# Fitting a minibinder to a LAGLIDADG homing endonuclease

The surface this binder covers is a patch of β-strands, with neighbouring loops and a short stretch of helix, where aromatic and aliphatic side chains lie among charged ones. It belongs to a homing endonuclease LAGLIDADG domain-containing protein from Calditrichota, and the sequence may be just one domain of that protein.

Target: MTQEQKLQKLIALLESYNIPVKSDRGNFRGGLVRYRDAYYFYMNRKLDVDAKIRLIEREFKNWPLESEEGQRVLQQLLEQPVS

Starting binder, 94 residues: GKKEIKKEIEKLLKELEKNFDDHELMNEIANLIEKLERKDQEKDIKKAKKILAKAIGDPDAVVEVLADDKDYSFMEKARITLHFMIELAIEKHQ

Computed backbone of the complex, before any changes:
Amino acid sequence: MTQEQKLQKLIALLESYNIPVKSDRGNFRGGLVRYRDAYYFYMNRKLDVDAKIRLIEREFKNWPLESEEGQRVLQQLLEQPVS
Amino acid sequence: GKKEIKKEIEKLLKELEKNFDDHELMNEIANLIEKLERKDQEKDIKKAKKILAKAIGDPDAVVEVLADDKDYSFMEKARITLHFMIELAIEKHQ
Repeated sequence: MTQEQKLQKLIALLESYNIPVKSDRGNFRGGLVRYRDAYYFYMNRKLDVDAKIRLIEREFKNWPLESEEGQRVLQQLLEQPVS
Repeated sequence: GKKEIKKEIEKLLKELEKNFDDHELMNEIANLIEKLERKDQEKDIKKAKKILAKAIGDPDAVVEVLADDKDYSFMEKARITLHFMIELAIEKHQ
């Protein structure tokens, strides 16, 4: 699986859990943001693919997901080898 | 000095009230705030948040960056929060 393919699968997973991925040009890297009942993954548009993947992976360590199924799918994606 | 930085921040915060959708203005504000001591940073970030919460139409808005403190500085979390609140305000006005 290529780095780009891995990134797209991670984004699709986030969106499948109602966590929209948003990009912006501010002076920041990004992270998981909570507002009221909703979560958003907010990410700097200029990050390269590897940096985006690392950002998402780092945030998942402390991600308060409520679904065991989502956690298992996420863990499978994070364990996929990068070619 | 410090007094001059604080005066410029106050000026730019008044501009933010008029231009709550301006990400570059926010970058300028945050860059100046970053030059201050932590107590002063917290104070001015709180002011910026109040301005944006009012623009959002949610004066009690709480935006939480869930990143590990070991991976993110106080100012990086603040930048994420403030820019996210700009996007919320834009959505509410569209």

All structures and binding outcomes here are computed, and none has been measured. Every replacement is made in the binder, and each variant is built from and compared with the template, meaning the best design up to that point.

## The binder's loop beside the target's strands

Q: Can the E64Q variant out-bind the template?

A: No, it is predicted to fall far short. In the binder's loop, E64 pairs its backbone with target R34 and forms a salt bridge with that side chain. With glutamine, the complex cannot be modelled reliably. Glutamine has a similar shape but no charge, which suggests that the charge matters.

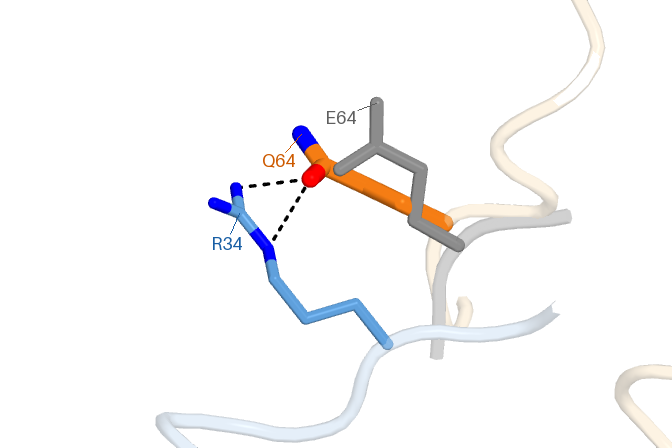
E64Q beside target R34, with the old side chain gray, the new one orange and target residues blue. Each close-up shows one of several predicted models, with close polar atoms joined by dashes; a bond that most other predictions lack is treated as absent in the text.

Q: Which better describes the D60E variant: a stronger binder than the template, or a weaker one?

A: Neither; its predicted binding is about equal. This loop position makes no lasting contact with the target as either acid, so the extra methylene presumably has little to affect.

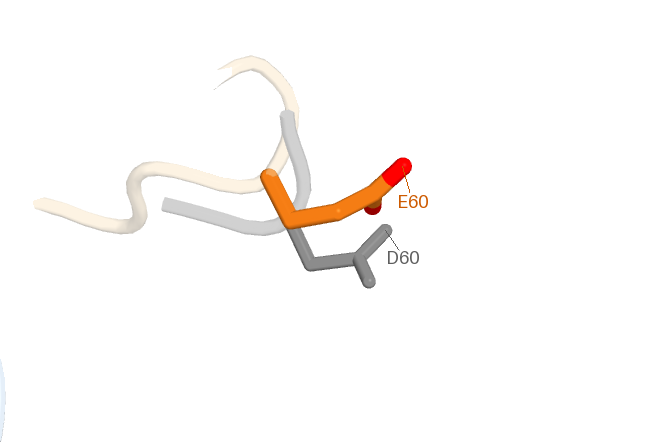
D60E, with no target residue close enough to draw.

Q: Would D58G together with D68Q make the binder better?

A: Probably not; it looks far worse in the model. Both sit in the loop, where D58 hydrogen-bonds to target Y35 and D68 only grazes target N62. The variant finds no dependable placement. Losing the Y35 bond while adding a flexible glycine is a plausible cause, but neither replacement is tested alone.

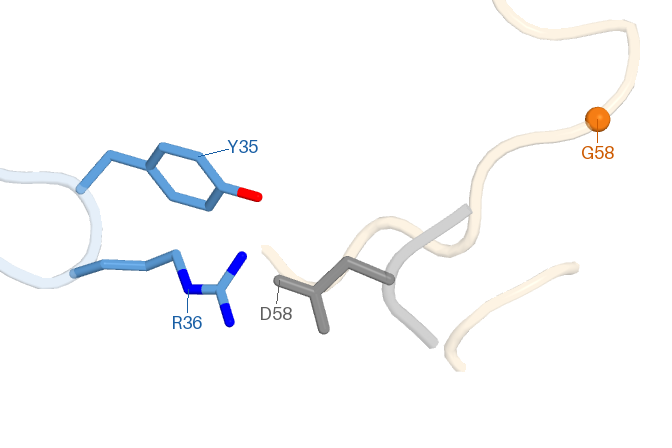
D58G near target Y35 and R36, with the variant laid onto the earlier design's pose.

## The binder's helices over the strands and adjoining loop

Q: If F84E were made, would binding to the target suffer?

A: Yes, predicted binding would suffer badly. F84, in helix 4, nestles among target V33, Y35, Y40 and Y42, whereas the glutamate variant yields no trustworthy complex. Burying a charge in this largely hydrophobic patch would strip away its water without offering an opposite charge in return, which likely explains the drop.

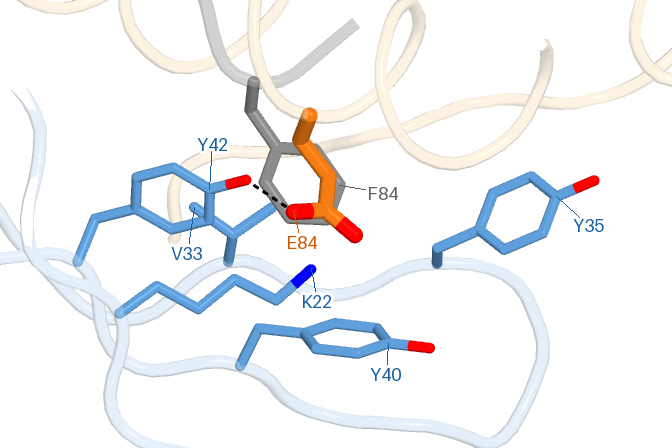
F84E among target K22, V33, Y35, Y40 and Y42.

Q: What does H23Y do to binding?

A: It strengthens predicted binding. H23, in helix 2, touches and hydrogen-bonds to target D24, while Y23 keeps no consistent contact. Binder H83 now bonds to D24 and leans on target Y42. Binder R79 also meets target N27, although binder N27 loses its bond to that residue's backbone. The benefit therefore seems indirect, arising from a better-seated helix 4. H23Y enters the template.

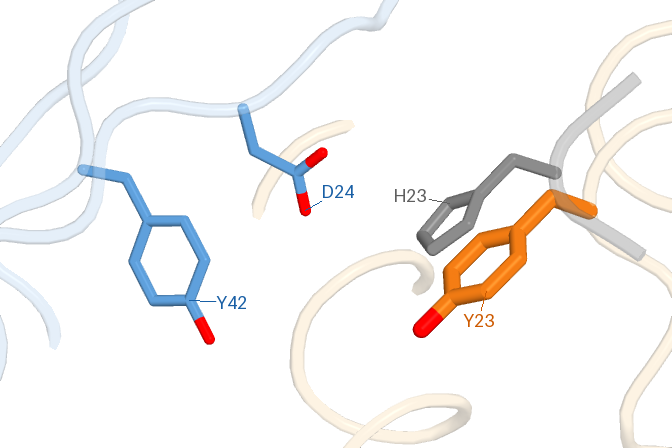
H23Y with target D24 and Y42.

Q: Is the variant with V62D and H83F worth synthesizing if my goal is tighter binding?

A: Probably not; computed binding looks unchanged. In the loop, D62 forms a salt bridge with target R34, which valine only brushes. In helix 4, F83 lies against target G26, N27 and F28 but cannot keep histidine's hydrogen bond to target D24, which passes to binder Y23. Binder E76 also loses its salt bridge with target R29. Gains and losses may cancel.

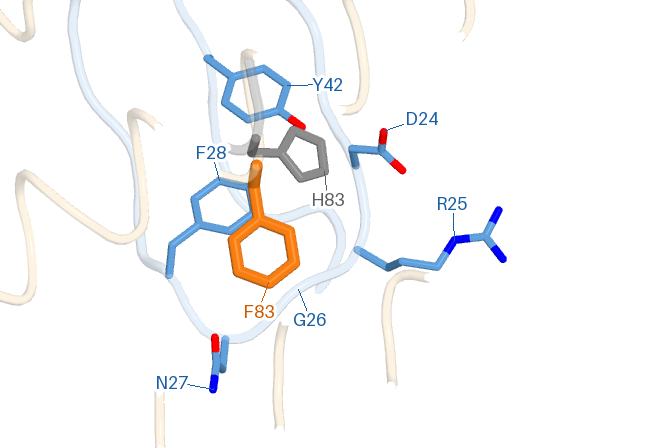
H83F among target D24, R25, G26, N27, F28 and Y42.

Q: Can the L88I variant out-bind the template?

A: No, it falls short in the prediction. L88, in helix 4, rests against target Y35, but isoleucine hardly reaches it, and binder Y72 loses a hydrogen bond to target E59. The two side chains are isomers, so shape is the likely issue: isoleucine branches closer to the backbone.

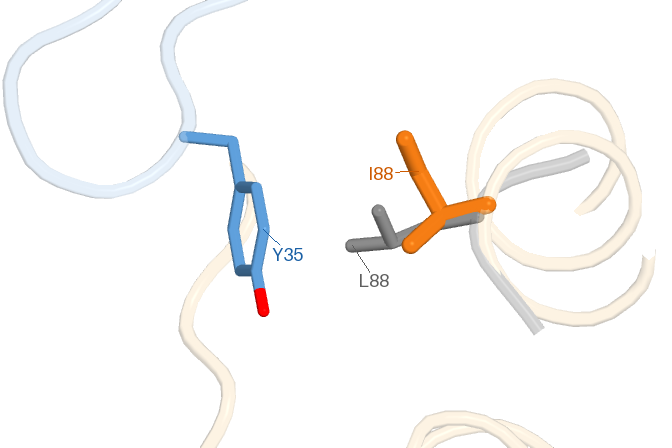
L88I beside target Y35.

Q: Is the I80Y variant better described as a stronger binder than the template, or a weaker one?

A: A weaker one, as modelled. I80, in helix 4, covers target F28 and G30. Tyrosine extends to target G31, V33 and Y42 and adds hydrogen bonds. Meanwhile, binder Y72, E76 and H83 lose contacts with target G30, R29 and Y42, respectively. The larger ring appears to make its gains at its neighbours' expense.

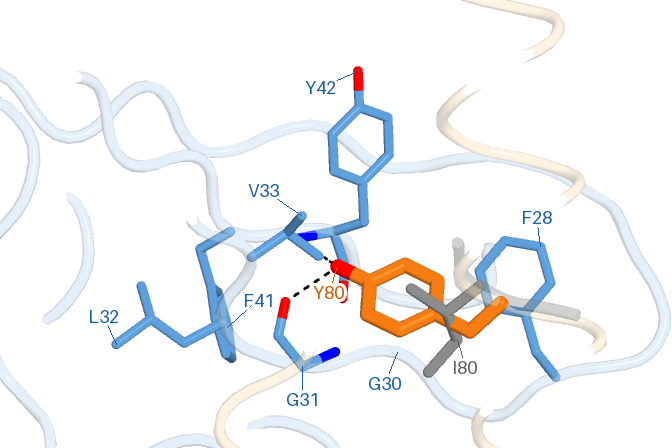
I80Y among target F28, G30, G31, V33 and Y42.

Q: Would N27H make the binder better?

A: Probably not; predicted binding looks worse. Binder N27, in helix 2, only skims target N27, and histidine settles against target G26 instead. No substantial contact is lost, so the contacts leave this decline unexplained.

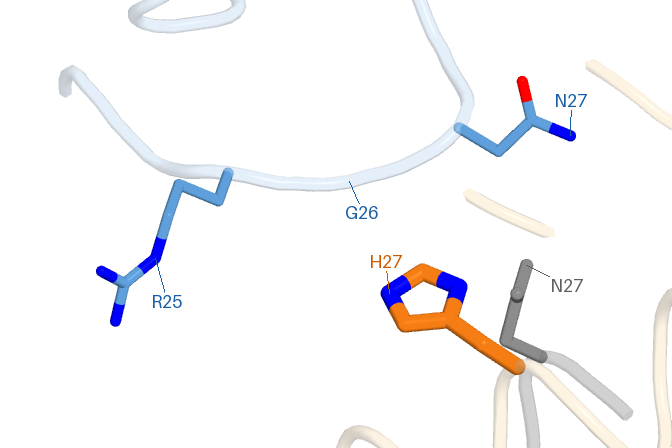
Binder N27H beside target R25, G26 and N27.

## Where the binder's loop and helix 4 meet the target

Q: If V62W and V63F were made together, would binding suffer?

A: Yes, it is expected to suffer greatly. Both loop valines make only glancing contacts around target R34 and Y35. In the variant, W62 lies against R34, while F63 and binder A61 meet Y35. These added contacts do not account for the result. The bulky rings may strain the loop, but neither can be singled out.

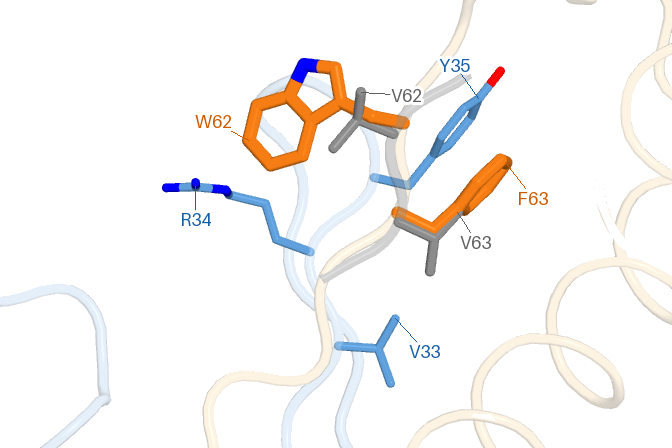
V62W and V63F beside target V33, R34 and Y35.

Q: What does R79N combined with E87V do to binding?

A: It weakens modelled binding. Both positions are in helix 4. The shorter N79 nearly lets go of target N27. V87 escapes the like charge of target D24 but gives up glutamate's salt bridge with target K22 and hydrogen bond to target Y42. D24 also switches partners, from binder H83 to Y23. The lost polar contacts may outweigh the relieved repulsion, though each replacement's share is unknown.

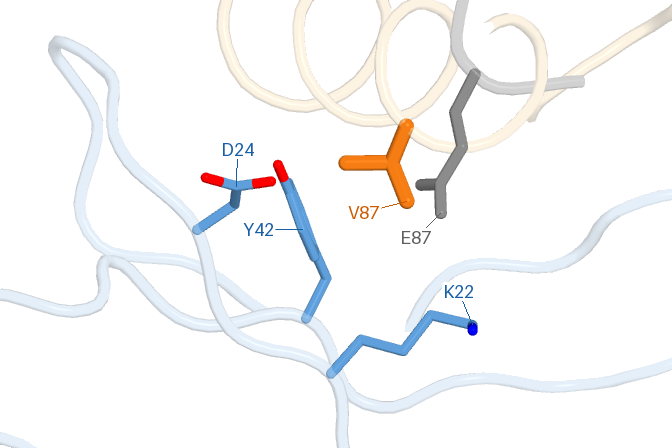
E87V with target K22, D24 and Y42.

Q: Is the variant with V62E and F84L worth synthesizing for tighter binding?

A: Yes, likely so, since it is predicted to bind better. In the loop, E62 stays as lightly engaged as valine. In helix 4, L84 keeps contact with target V33, Y40 and Y42 but leaves Y35. Binder V63 now settles on Y35, and V65 on V33. A smaller hydrophobic side chain may let the loop close in, or the added acid may suit nearby target R34 and R36. The credit cannot be divided, and both replacements join the template.

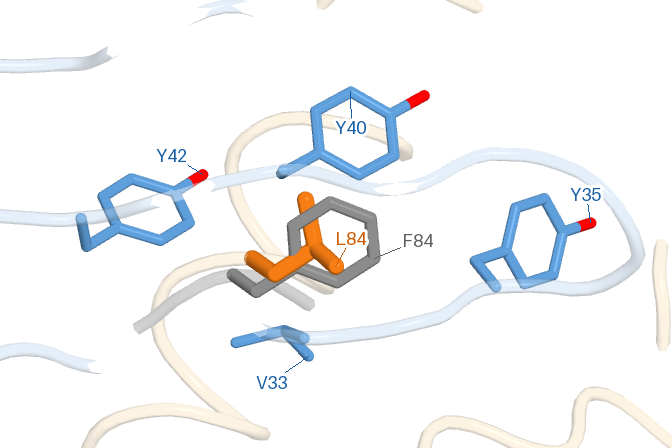
F84L among target V33, Y35, Y40 and Y42.

Q: Can the A67S variant out-bind the template?

A: No, the prediction is a tie. Loop residue A67 scarcely touches target E59 and N62, while serine hydrogen-bonds to E59 and the backbone of target L32. These bonds may merely replace ones that the same groups would make with water.

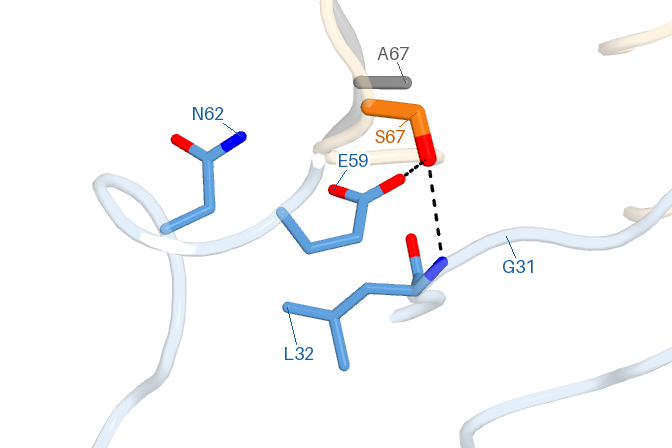
A67S near target G31, L32, E59 and N62.

Q: Which better describes the variant with E64A and E76L: stronger than the template, or weaker?

A: Much weaker, by computation. In the loop, A64 keeps the backbone pairing with target R34 but loses the salt bridge. In helix 4, L76 still touches target F28 but cannot hydrogen-bond to the backbone of target R29. Binder V65 also slips off target V33. The result agrees with E64Q in suggesting a need for charge at 64, although E76L may contribute.

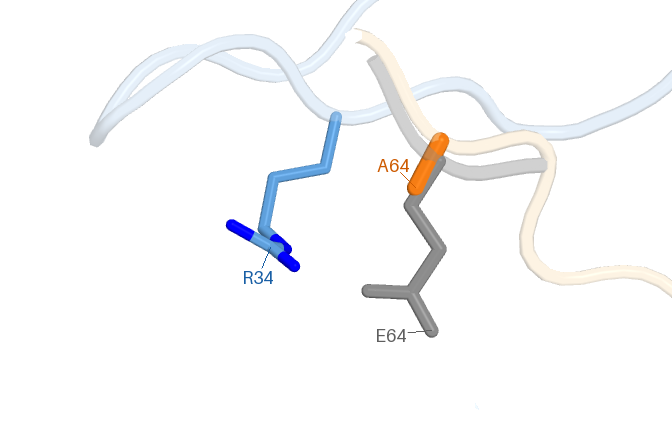
E64A beside target R34.

## Around target L32, Y35 and R58

Q: Would L66Y make the binder better?

A: Probably not; it looks worse in the prediction. Loop residue L66 pairs its backbone with target L32 and fits against L32, Y39 and N62. Tyrosine retains these and adds a hydrogen bond to target R34, but the backbone bond to N62 disappears. An aromatic ring may be too bulky to sit as leucine does.

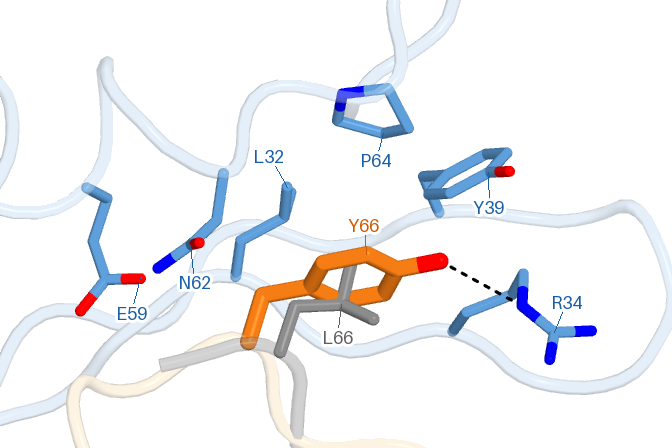
L66Y among target L32, R34, Y39, E59, N62 and P64.

Q: If L88F were made, would binding suffer?

A: Yes, predicted binding would fall sharply. From helix 4, phenylalanine reaches target Y40 as well as leucine's partner Y35, yet binder V65 loses its hold on target V33. The ring may wedge the surfaces apart. Taken with L88I, this suggests a site sensitive to both size and shape.

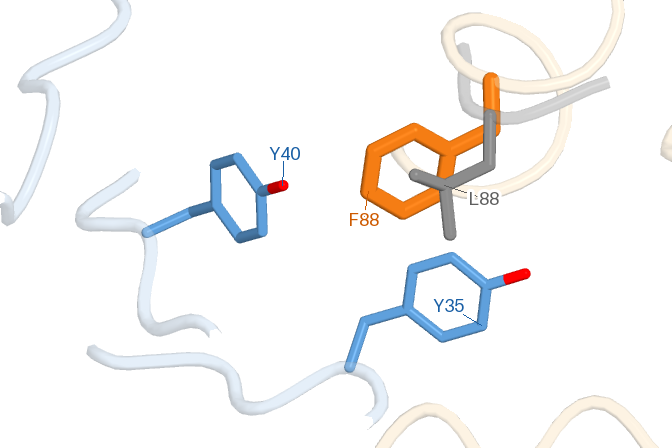
L88F beside target Y35 and Y40.

Q: What does Y72E do to binding?

A: It strengthens binding in the model. Loop residue Y72 lies against target G30 and hydrogen-bonds to its backbone. Glutamate gives that up to form a salt bridge with R58 on the target's helix. Pairing with this positive charge is apparently worth more than the ring's contacts. Y72E is added to the template.

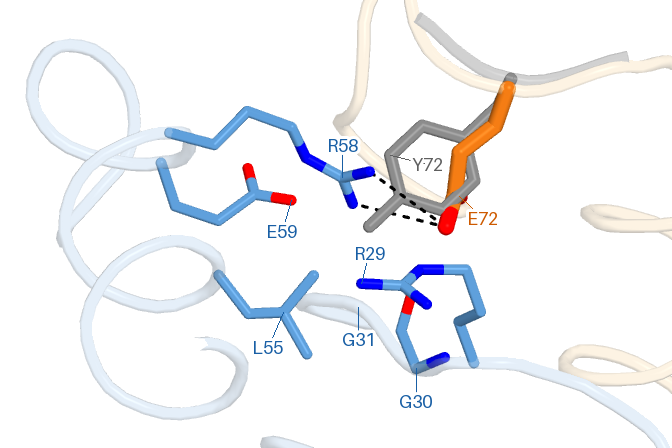
Y72E near target R29, G30, R58 and E59.

Q: Is the L66F variant worth synthesizing if I want tighter binding?

A: No, it is predicted to bind worse. Phenylalanine keeps the loop's backbone pairing with target L32 and spreads onto target V33, R34 and P64, but loses leucine's contacts with target N62. Both aromatic replacements forfeit the backbone bond to N62, which points to ring bulk more than to tyrosine's hydroxyl.

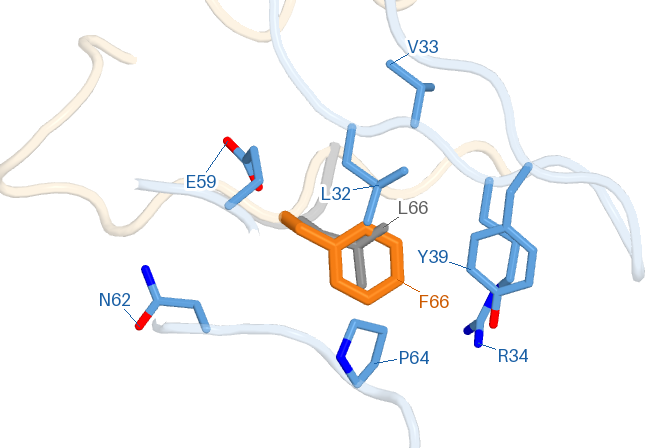
L66F among target L32, V33, R34, Y39, N62 and P64.

## The whole interface

The best design overall carries H23Y, V62E, Y72E and F84L. Its interface is modelled with confidence, and its predicted binding is far better than that of the starting binder.

Final binder: GKKEIKKEIEKLLKELEKNFDDYELMNEIANLIEKLERKDQEKDIKKAKKILAKAIGDPDAEVEVLADDKDESFMEKARITLHLMIELAIEKHQ

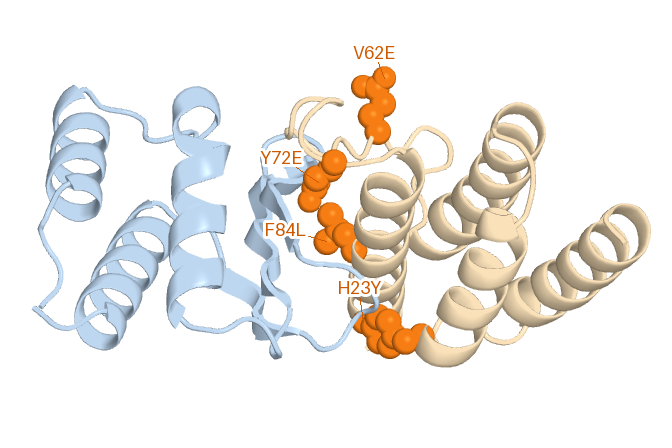
The final complex, with the target pale blue, the binder pale orange and the side chains that differ from the start as orange spheres.

## What this target wants from a binder

The predictions favor a binder loop that pairs its backbone with target L32 and R34, and acids that face the target's positive charges. The evidence is clearest for glutamate at 64, opposite target R34, and at 72, opposite target R58. Binder D58, E76 and E87 also look worth keeping for their bonds to target Y35 and R36, the R29 backbone, and K22, respectively, though each was changed only as part of a pair.

For packing, the predictions favor moderately sized hydrophobic side chains: leucine at 66 against target L32 and Y39, isoleucine at 80 over F28 and G30, leucine at 84 among V33, Y40 and Y42, and leucine at 88 against Y35. Tyrosine at 23 seems to help indirectly, leaving target D24 to binder H83.

They disfavor an acid at 84, loss of the charge at 64, isoleucine at 88, histidine at 27, and aromatic rings at 66, 80, 88 or at 62 and 63 together. On this surface, a larger side chain often touches more of the target and still lowers predicted binding.